Editing a minibinder against an Enterobacterales DUF4347 protein

The target is a DUF4347 domain-containing protein from Enterobacterales.

Target sequence: MGQYRRSLGDFNAFKTLSPSEKQEQTVELVLSDDNQYQFFIDNPRNERAPRLNIVGHGDKGGQTFQGDIPGAHLLTPVQLAERLRAQIIITGARCIRLVSCRAGATGFAQALANELRLPVKAPIGTVTVFEAMKGRFWILKKPANMRKPEEHLFLWYFPGG

Starting binder sequence: MLTPEEELRRQLRAARAALRVLRAELRRRRHRPGEVITVTAGGATATLTRDGIIRVRVGDHQHMFDLDDPDDAEDFDILLR

Backbone model:
Amino acid sequence: MGQYRRSLGDFNAFKTLSPSEKQEQTVELVLSDDNQYQFFIDNPRNERAPRLNIVGHGDKGGQTFQGDIPGAHLLTPVQLAERLRAQIIITGARCIRLVSCRAGATGFAQALANELRLPVKAPIGTVTVFEAMKGRFWILKKPANMRKPEEHLFLWYFPGG
Amino acid sequence: MLTPEEELRRQLRAARAALRVLRAELRRRRHRPGEVITVTAGGATATLTRDGIIRVRVGDHQHMFDLDDPDDAEDFDILLR
Repeated sequence: MGQYRRSLGDFNAFKTLSPSEKQEQTVELVLSDDNQYQFFIDNPRNERAPRLNIVGHGDKGGQTFQGDIPGAHLLTPVQLAERLRAQIIITGARCIRLVSCRAGATGFAQALANELRLPVKAPIGTVTVFEAMKGRFWILKKPANMRKPEEHLFLWYFPGG
Repeated sequence: MLTPEEELRRQLRAARAALRVLRAELRRRRHRPGEVITVTAGGATATLTRDGIIRVRVGDHQHMFDLDDPDDAEDFDILLR
């Protein structure tokens, strides 16, 4: 799943979609049991292995992650990894997508991959998470800045890097 | 000494060069499923694996694109712009 017929940056176009298309273009974010991050599971087509998507904020220096949740802690890669291990076991996740601005470019994603011994996919620039319907979210990885779109790619970070 | 951001930009430039050569080679050969293709350009090595995964190595760093994953396909297209 995750098929996309046109840019999700166009909210007016989103409003014209059928209910099933709106469901396909959005995700439900689940609050972790420790109230520290939001997450969802998908299954990239090619591997049929669960991917654990972790949503939150990155700091500019790449030292911490923080869920968009009142009272959430600022977590280092080690601390985030400690909290994710149980979730990884429960979900059977074989890789992580860290939906957190600049987590790739700052080294946070690489450190997290090393701690978890799992591949981590993360953006080198910005990513926007927008509540398009009550309880359902668009993840916009293509910001409106068209001059330098390559600054916002998601890249894979493998353990040992 | 390069900052982490400067190093990433250097890696992506090298990766782009090799990937453009790989894409050109795929177009020239009329790509066949399962065919493995490896090219080297600009200090990087790009490989289309038997599984259809694109891997590019720049020094000790490796980048991967699974073009059957729409997210990776989009990032691949953006990188090769």

Nothing here is measured in a lab: every structure and outcome is a computed prediction.

Scoring of D66E/D71N against the target places its predicted binding far below the starting design, which remains the running best. Binder Asp71, on helix 2, forms salt bridges with target Arg51 and Arg97, whereas the neutral Asn71 meets target Lys141. On strand 4, binder residue 66 trades a hydrogen bond to target Asn46 for contact with Arg45, and the binder shifts. The lost charge is a plausible cause, but neither edit is isolated.

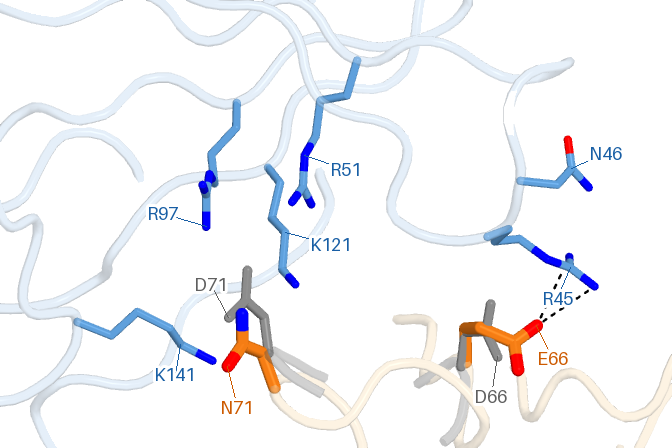
D71N and D66E, with old side chains gray, new ones orange, and target residues including Arg45, Asn46, Arg51, Arg97 and Lys141 blue. The close-ups each come from a single predicted structure, whose polar contacts are dashed; the text counts only contacts that most of the models share.

Predicted affinity after M64F/D75I is greatly reduced. Binder Met64 originally lies against target Trp156 and Phe158, while binder Asp75 touches target Leu153 and hydrogen-bonds to the Phe154 backbone. The candidate has no reliable placement, so there are no new contacts to explain the loss.

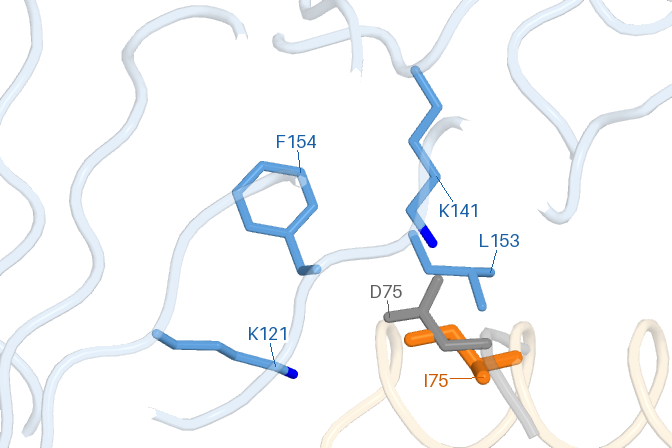
D75I near target Lys121, Lys141, Leu153 and Phe154.

With D71E in place, the binder is predicted to bind more tightly, and this becomes the running best. Where Asp71 pairs with target Arg51 and Arg97, Glu71 pairs with Arg97 and Lys121 and rests against Lys141 and Phe154. The charge is the same, so the extra methylene probably helps the acid fit this basic patch.

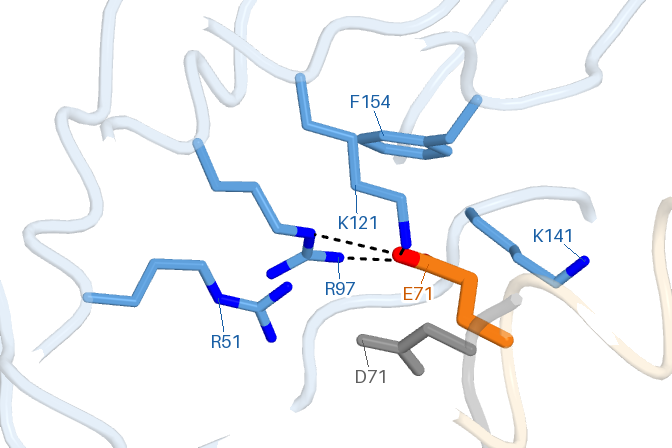
D71E among target Arg51, Arg97, Lys121, Lys141 and Phe154.

Grafting D68A/D75S onto the running best improves its modelled grip, and both edits are carried forward. Binder loop residue 68 only grazes target Arg45, before and after. Binder Ser75 keeps contact with target Leu153 but gives up the aspartate's salt bridges to Lys141 and Lys142 and its hydrogen bond to Phe154. Elsewhere, binder Pro4 meets target Thr106, binder Glu5 gains a backbone hydrogen bond with target Ala105, and binder His61 reaches target Gly161. Better overall seating may outweigh the local losses, though neither edit can take sole credit.

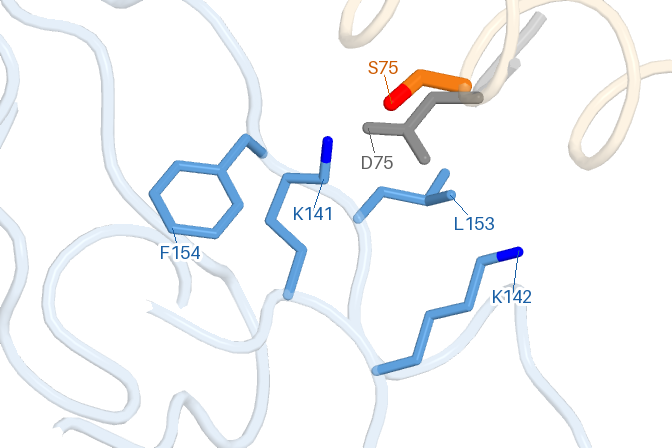
D75S beside target Lys141, Lys142, Leu153 and Phe154.

Scoring of P4K puts its predicted binding about level with the running best, which keeps Pro4. The proline, on helix 1, rests on target Thr106, while lysine only skims Ala105 through Gly107. The backbone hydrogen bond from binder Glu5 also goes, suggesting that these contacts are dispensable.

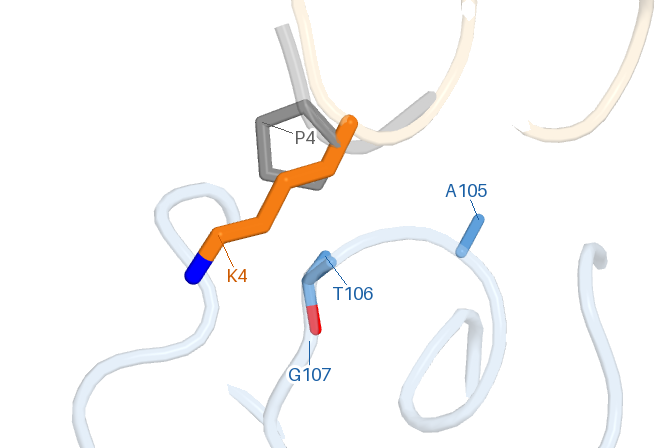
P4K beside target Ala105, Thr106 and Gly107.

Expected affinity after D72E/S75D is essentially unchanged, and the pair is not kept. Binder Glu72 preserves the aspartate's salt bridge to target Lys121 and hydrogen bond to Trp156. Binder Asp75 regains its links to target Lys142 and Phe154, but binder Asp69 loses its salt bridge to target Arg51. The gains and losses may cancel.

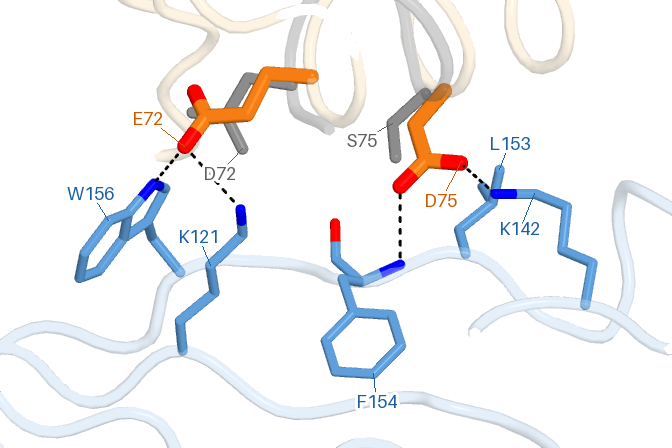
D72E and S75D with target Lys121, Lys142, Leu153, Phe154 and Trp156.

Once G52R/E71D is introduced, the binder is predicted to bind more loosely, so the running best stands. Binder residue 52, on strand 3, hardly reaches target Arg45 in either form. Binder Asp71 keeps the glutamate's partners, but the contacts recently gained by binder Pro4, Glu5 and His61 disappear. This candidate alone cannot show which edit is responsible.

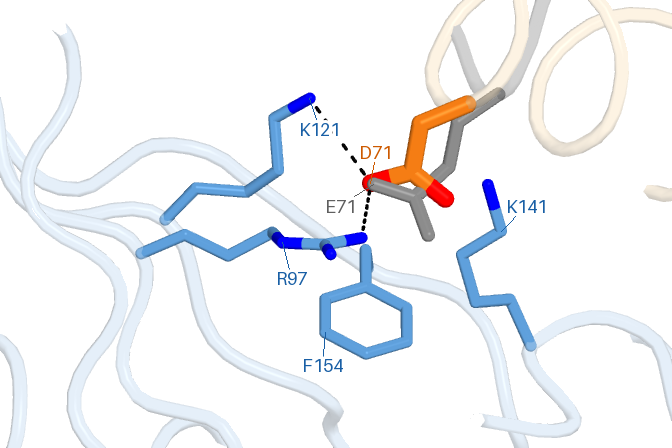
E71D with target Arg97, Lys121, Lys141 and Phe154.

Grafting P4A onto the running best leaves its computed grip about the same, and Pro4 stays. Like lysine, alanine gives up close contact with target Thr106 at no evident cost, so this binder position appears tolerant.

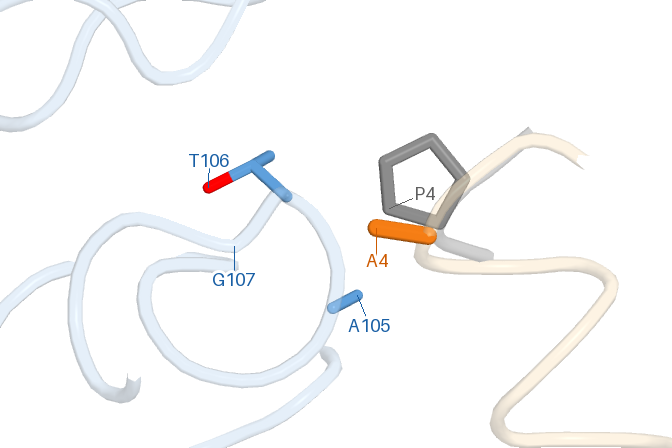
P4A beside target Ala105, Thr106 and Gly107.

Scoring of E71D alone places its predicted binding below the running best, so Glu71 stays. The shorter acid still pairs with target Arg97 and Lys121, but now leans on Lys121 instead of Lys141 and Phe154. Binder Pro4, Glu5 and His61 again lose contacts. Perhaps aspartate can reach the same charges only by seating the binder less favorably.

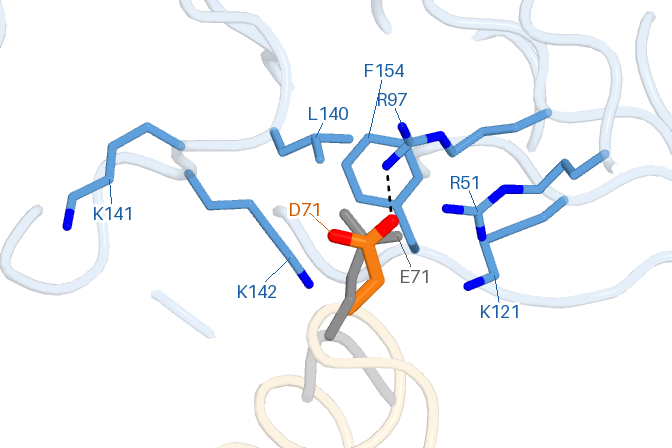
E71D among target residues including Arg97, Lys121, Lys141 and Phe154.

Computed affinity after D69E/D72V falls sharply, and the candidate is dropped. In the running best, binder loop residue Asp69 pairs with target Arg51 and Lys121, and binder Asp72 engages target Lys121 and Trp156. Valine's side chain can make neither a salt bridge nor a hydrogen bond, but with two edits and no trustworthy bound structure, that explanation is tentative.

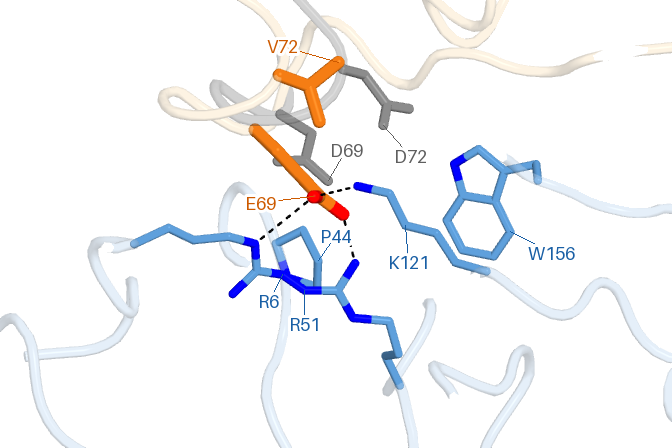
D69E and D72V with target Arg6, Pro44, Arg51, Lys121 and Trp156.

With E74D in place, the binder is expected to bind much as before, and Glu74 is retained. This helix 2 glutamate only brushes target Lys141, and aspartate finds no steady partner, so there seems to be little to lose.

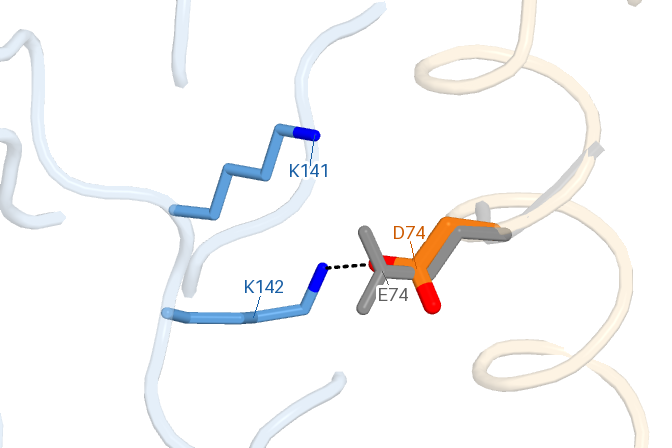
E74D near target Lys141 and Lys142.

Grafting I53V/Q62R onto the running best improves its predicted grip, making this candidate the new running best. Binder residue 53, on strand 3, stays at the fringe of target Arg45. On strand 4, binder Arg62 keeps the glutamine's contact with target Phe158 and adds a hydrogen bond to the Pro159 backbone. A long donor reaching a backbone carbonyl is a plausible source of the gain, although the edits are not tested separately.

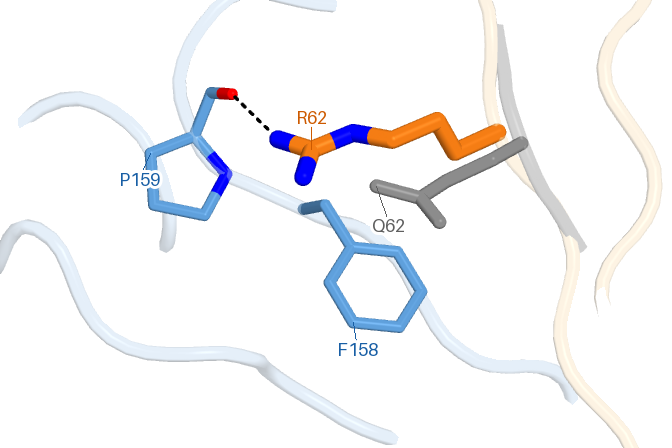
Q62R beside target Phe158 and Pro159.

Scoring of R62Y/D72N puts its predicted binding far below the running best, and both edits are discarded. Binder Tyr62 still lies against target Phe158 but lacks the bond to Pro159. Binder Asn72 holds neither target Lys121 nor Trp156, and the binder shifts, shedding helix 1 contacts. Either edit could contribute.

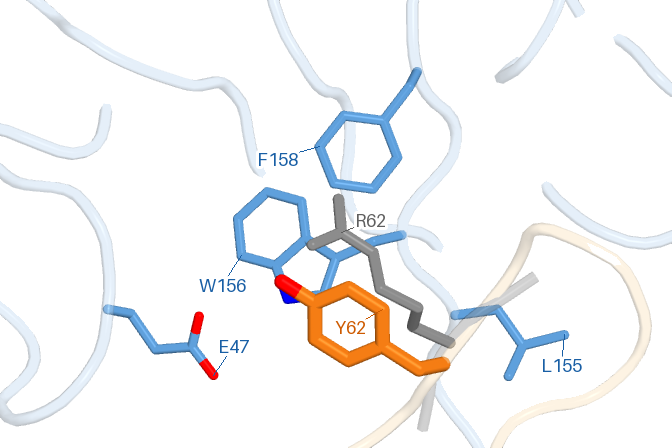
R62Y, with the old binder laid onto the new pose, near target Glu47, Leu155, Trp156 and Phe158.

Predicted affinity after D72N alone is greatly reduced, so Asp72 stays. Asparagine is nearly the same size, yet both the salt bridge to target Lys121 and the hydrogen bond to Trp156 vanish. Since the earlier Glu72 candidate keeps both and holds level, negative charge appears to be what this position needs.

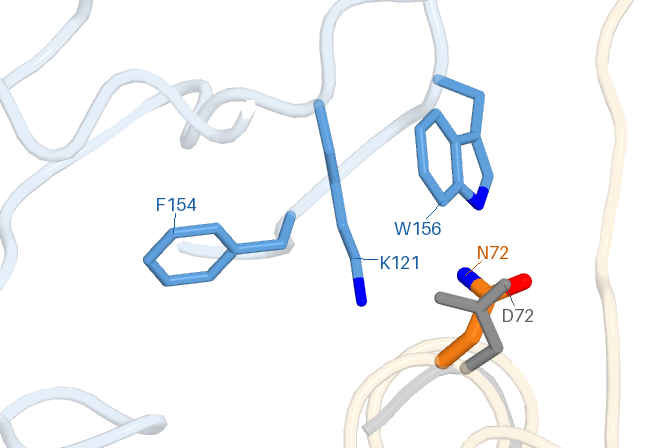
D72N with target Lys121, Phe154 and Trp156.

Once M64E/E71Y is introduced, the binder is modelled as binding far more loosely, and the pair is rejected. Binder Glu64 stays against target Trp156 and Phe158 and gains a salt bridge to Arg48. Binder Tyr71 touches target Lys141 but loses the bridges to Arg97 and Lys121, and the binder moves. Removing an acid from the basic patch and placing one against aromatic rings may both be costly.

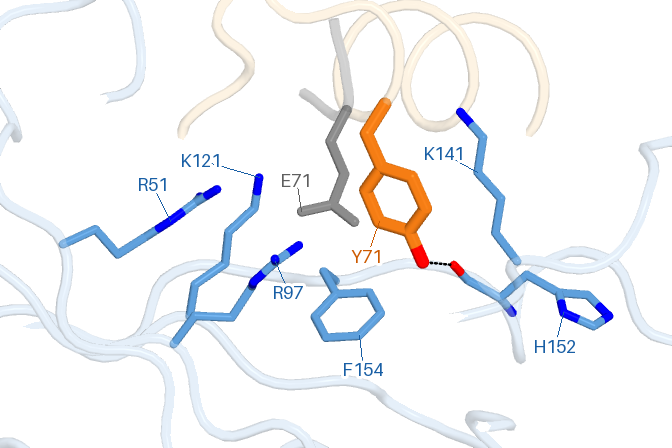
E71Y among target residues including Arg97, Lys121, Lys141 and Phe154.

Grafting E71D/L79K onto the running best greatly loosens its predicted grip, and neither edit is kept. Binder Asp71 retains the salt bridges, but binder Lys79 abandons the leucine's hydrophobic contact with target Leu153. The binder shifts, with helix 1 gaining contacts at target Glu150 and Glu151 and losing others at Ala105, Thr106 and Ile124. E71D alone costs less in an earlier background, which suggests that losing Leu79 adds to the damage.

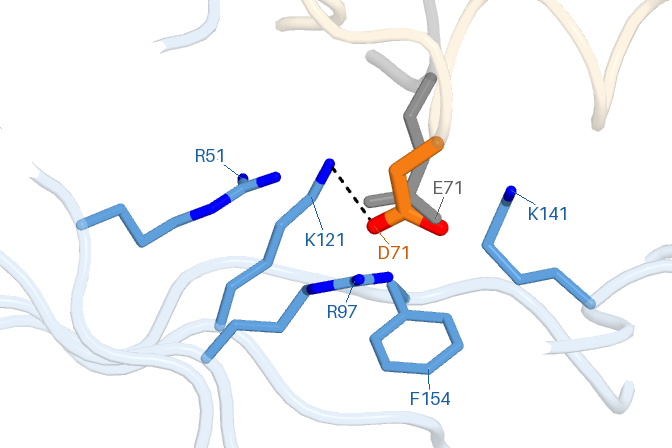
E71D with target Arg51, Arg97, Lys121, Lys141 and Phe154.

Scoring of S75V places its predicted binding far below the running best, so Ser75 stays. The serine here only grazes target Leu153 and Phe154. Valine presses against Leu153, while binder Pro4, Glu5 and Phe65 lose contacts elsewhere. A branched, nonpolar side chain may fit poorly beside the target's backbone, which would agree with the poor Ile75 candidate and the tolerance of serine and aspartate.

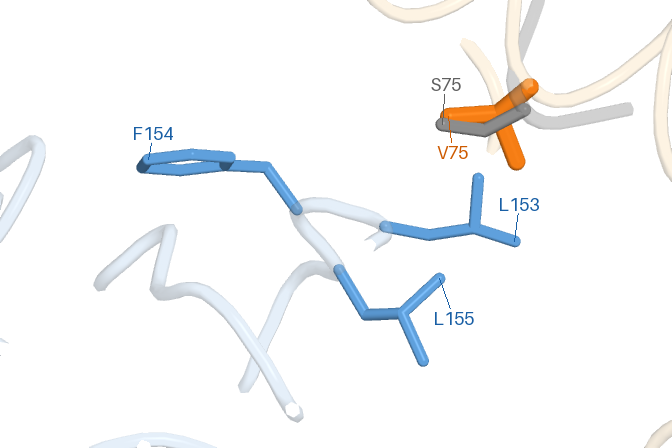
S75V beside target Leu153, Phe154 and Leu155.

The best design overall carries I53V/Q62R/D68A/D71E/D75S. Its predicted binding is far better than the starting design's, and its interface is modelled with confidence.

Final binder sequence: MLTPEEELRRQLRAARAALRVLRAELRRRRHRPGEVITVTAGGATATLTRDGVIRVRVGDHRHMFDLADPEDAESFDILLR

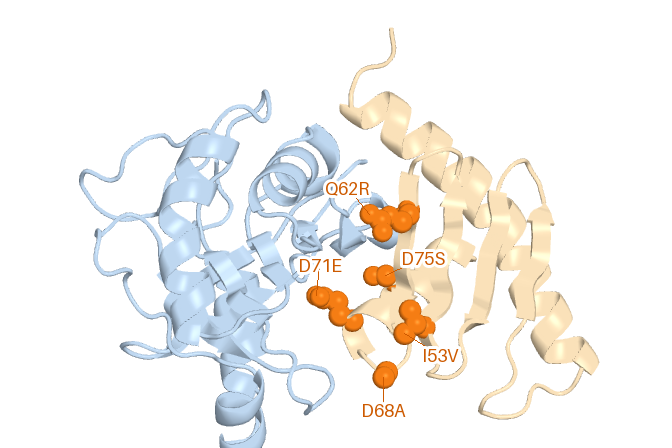
The final complex, with the target pale blue, the binder pale orange and side chains that differ from the start as orange spheres.

The predictions favor a binder that presents acids to target Arg51, Arg97 and Lys121. The clearest evidence is for a negative charge at binder position 72, which also hydrogen-bonds to target Trp156, and for glutamate over aspartate at 71. Binder Asp69 completes the cluster, though it is never edited alone.

Around these charges, the favored design lays binder Met64 on target Trp156 and Phe158, binder Ile78 and Leu79 on target Leu153, binder Leu12 and Phe65 on target Leu155, and binder Leu8 on target Ala105 and Ile124. Arginine at binder position 62 and a small polar residue at 75 also appear suitable, although each arrives with another edit. Binder positions 4 and 74 tolerate the changes tried. The predictions argue against neutralizing 72, shortening 71 or putting a branched hydrophobic residue at 75 and, less certainly, against removing the charge at 71 or adding one at 64 or 79.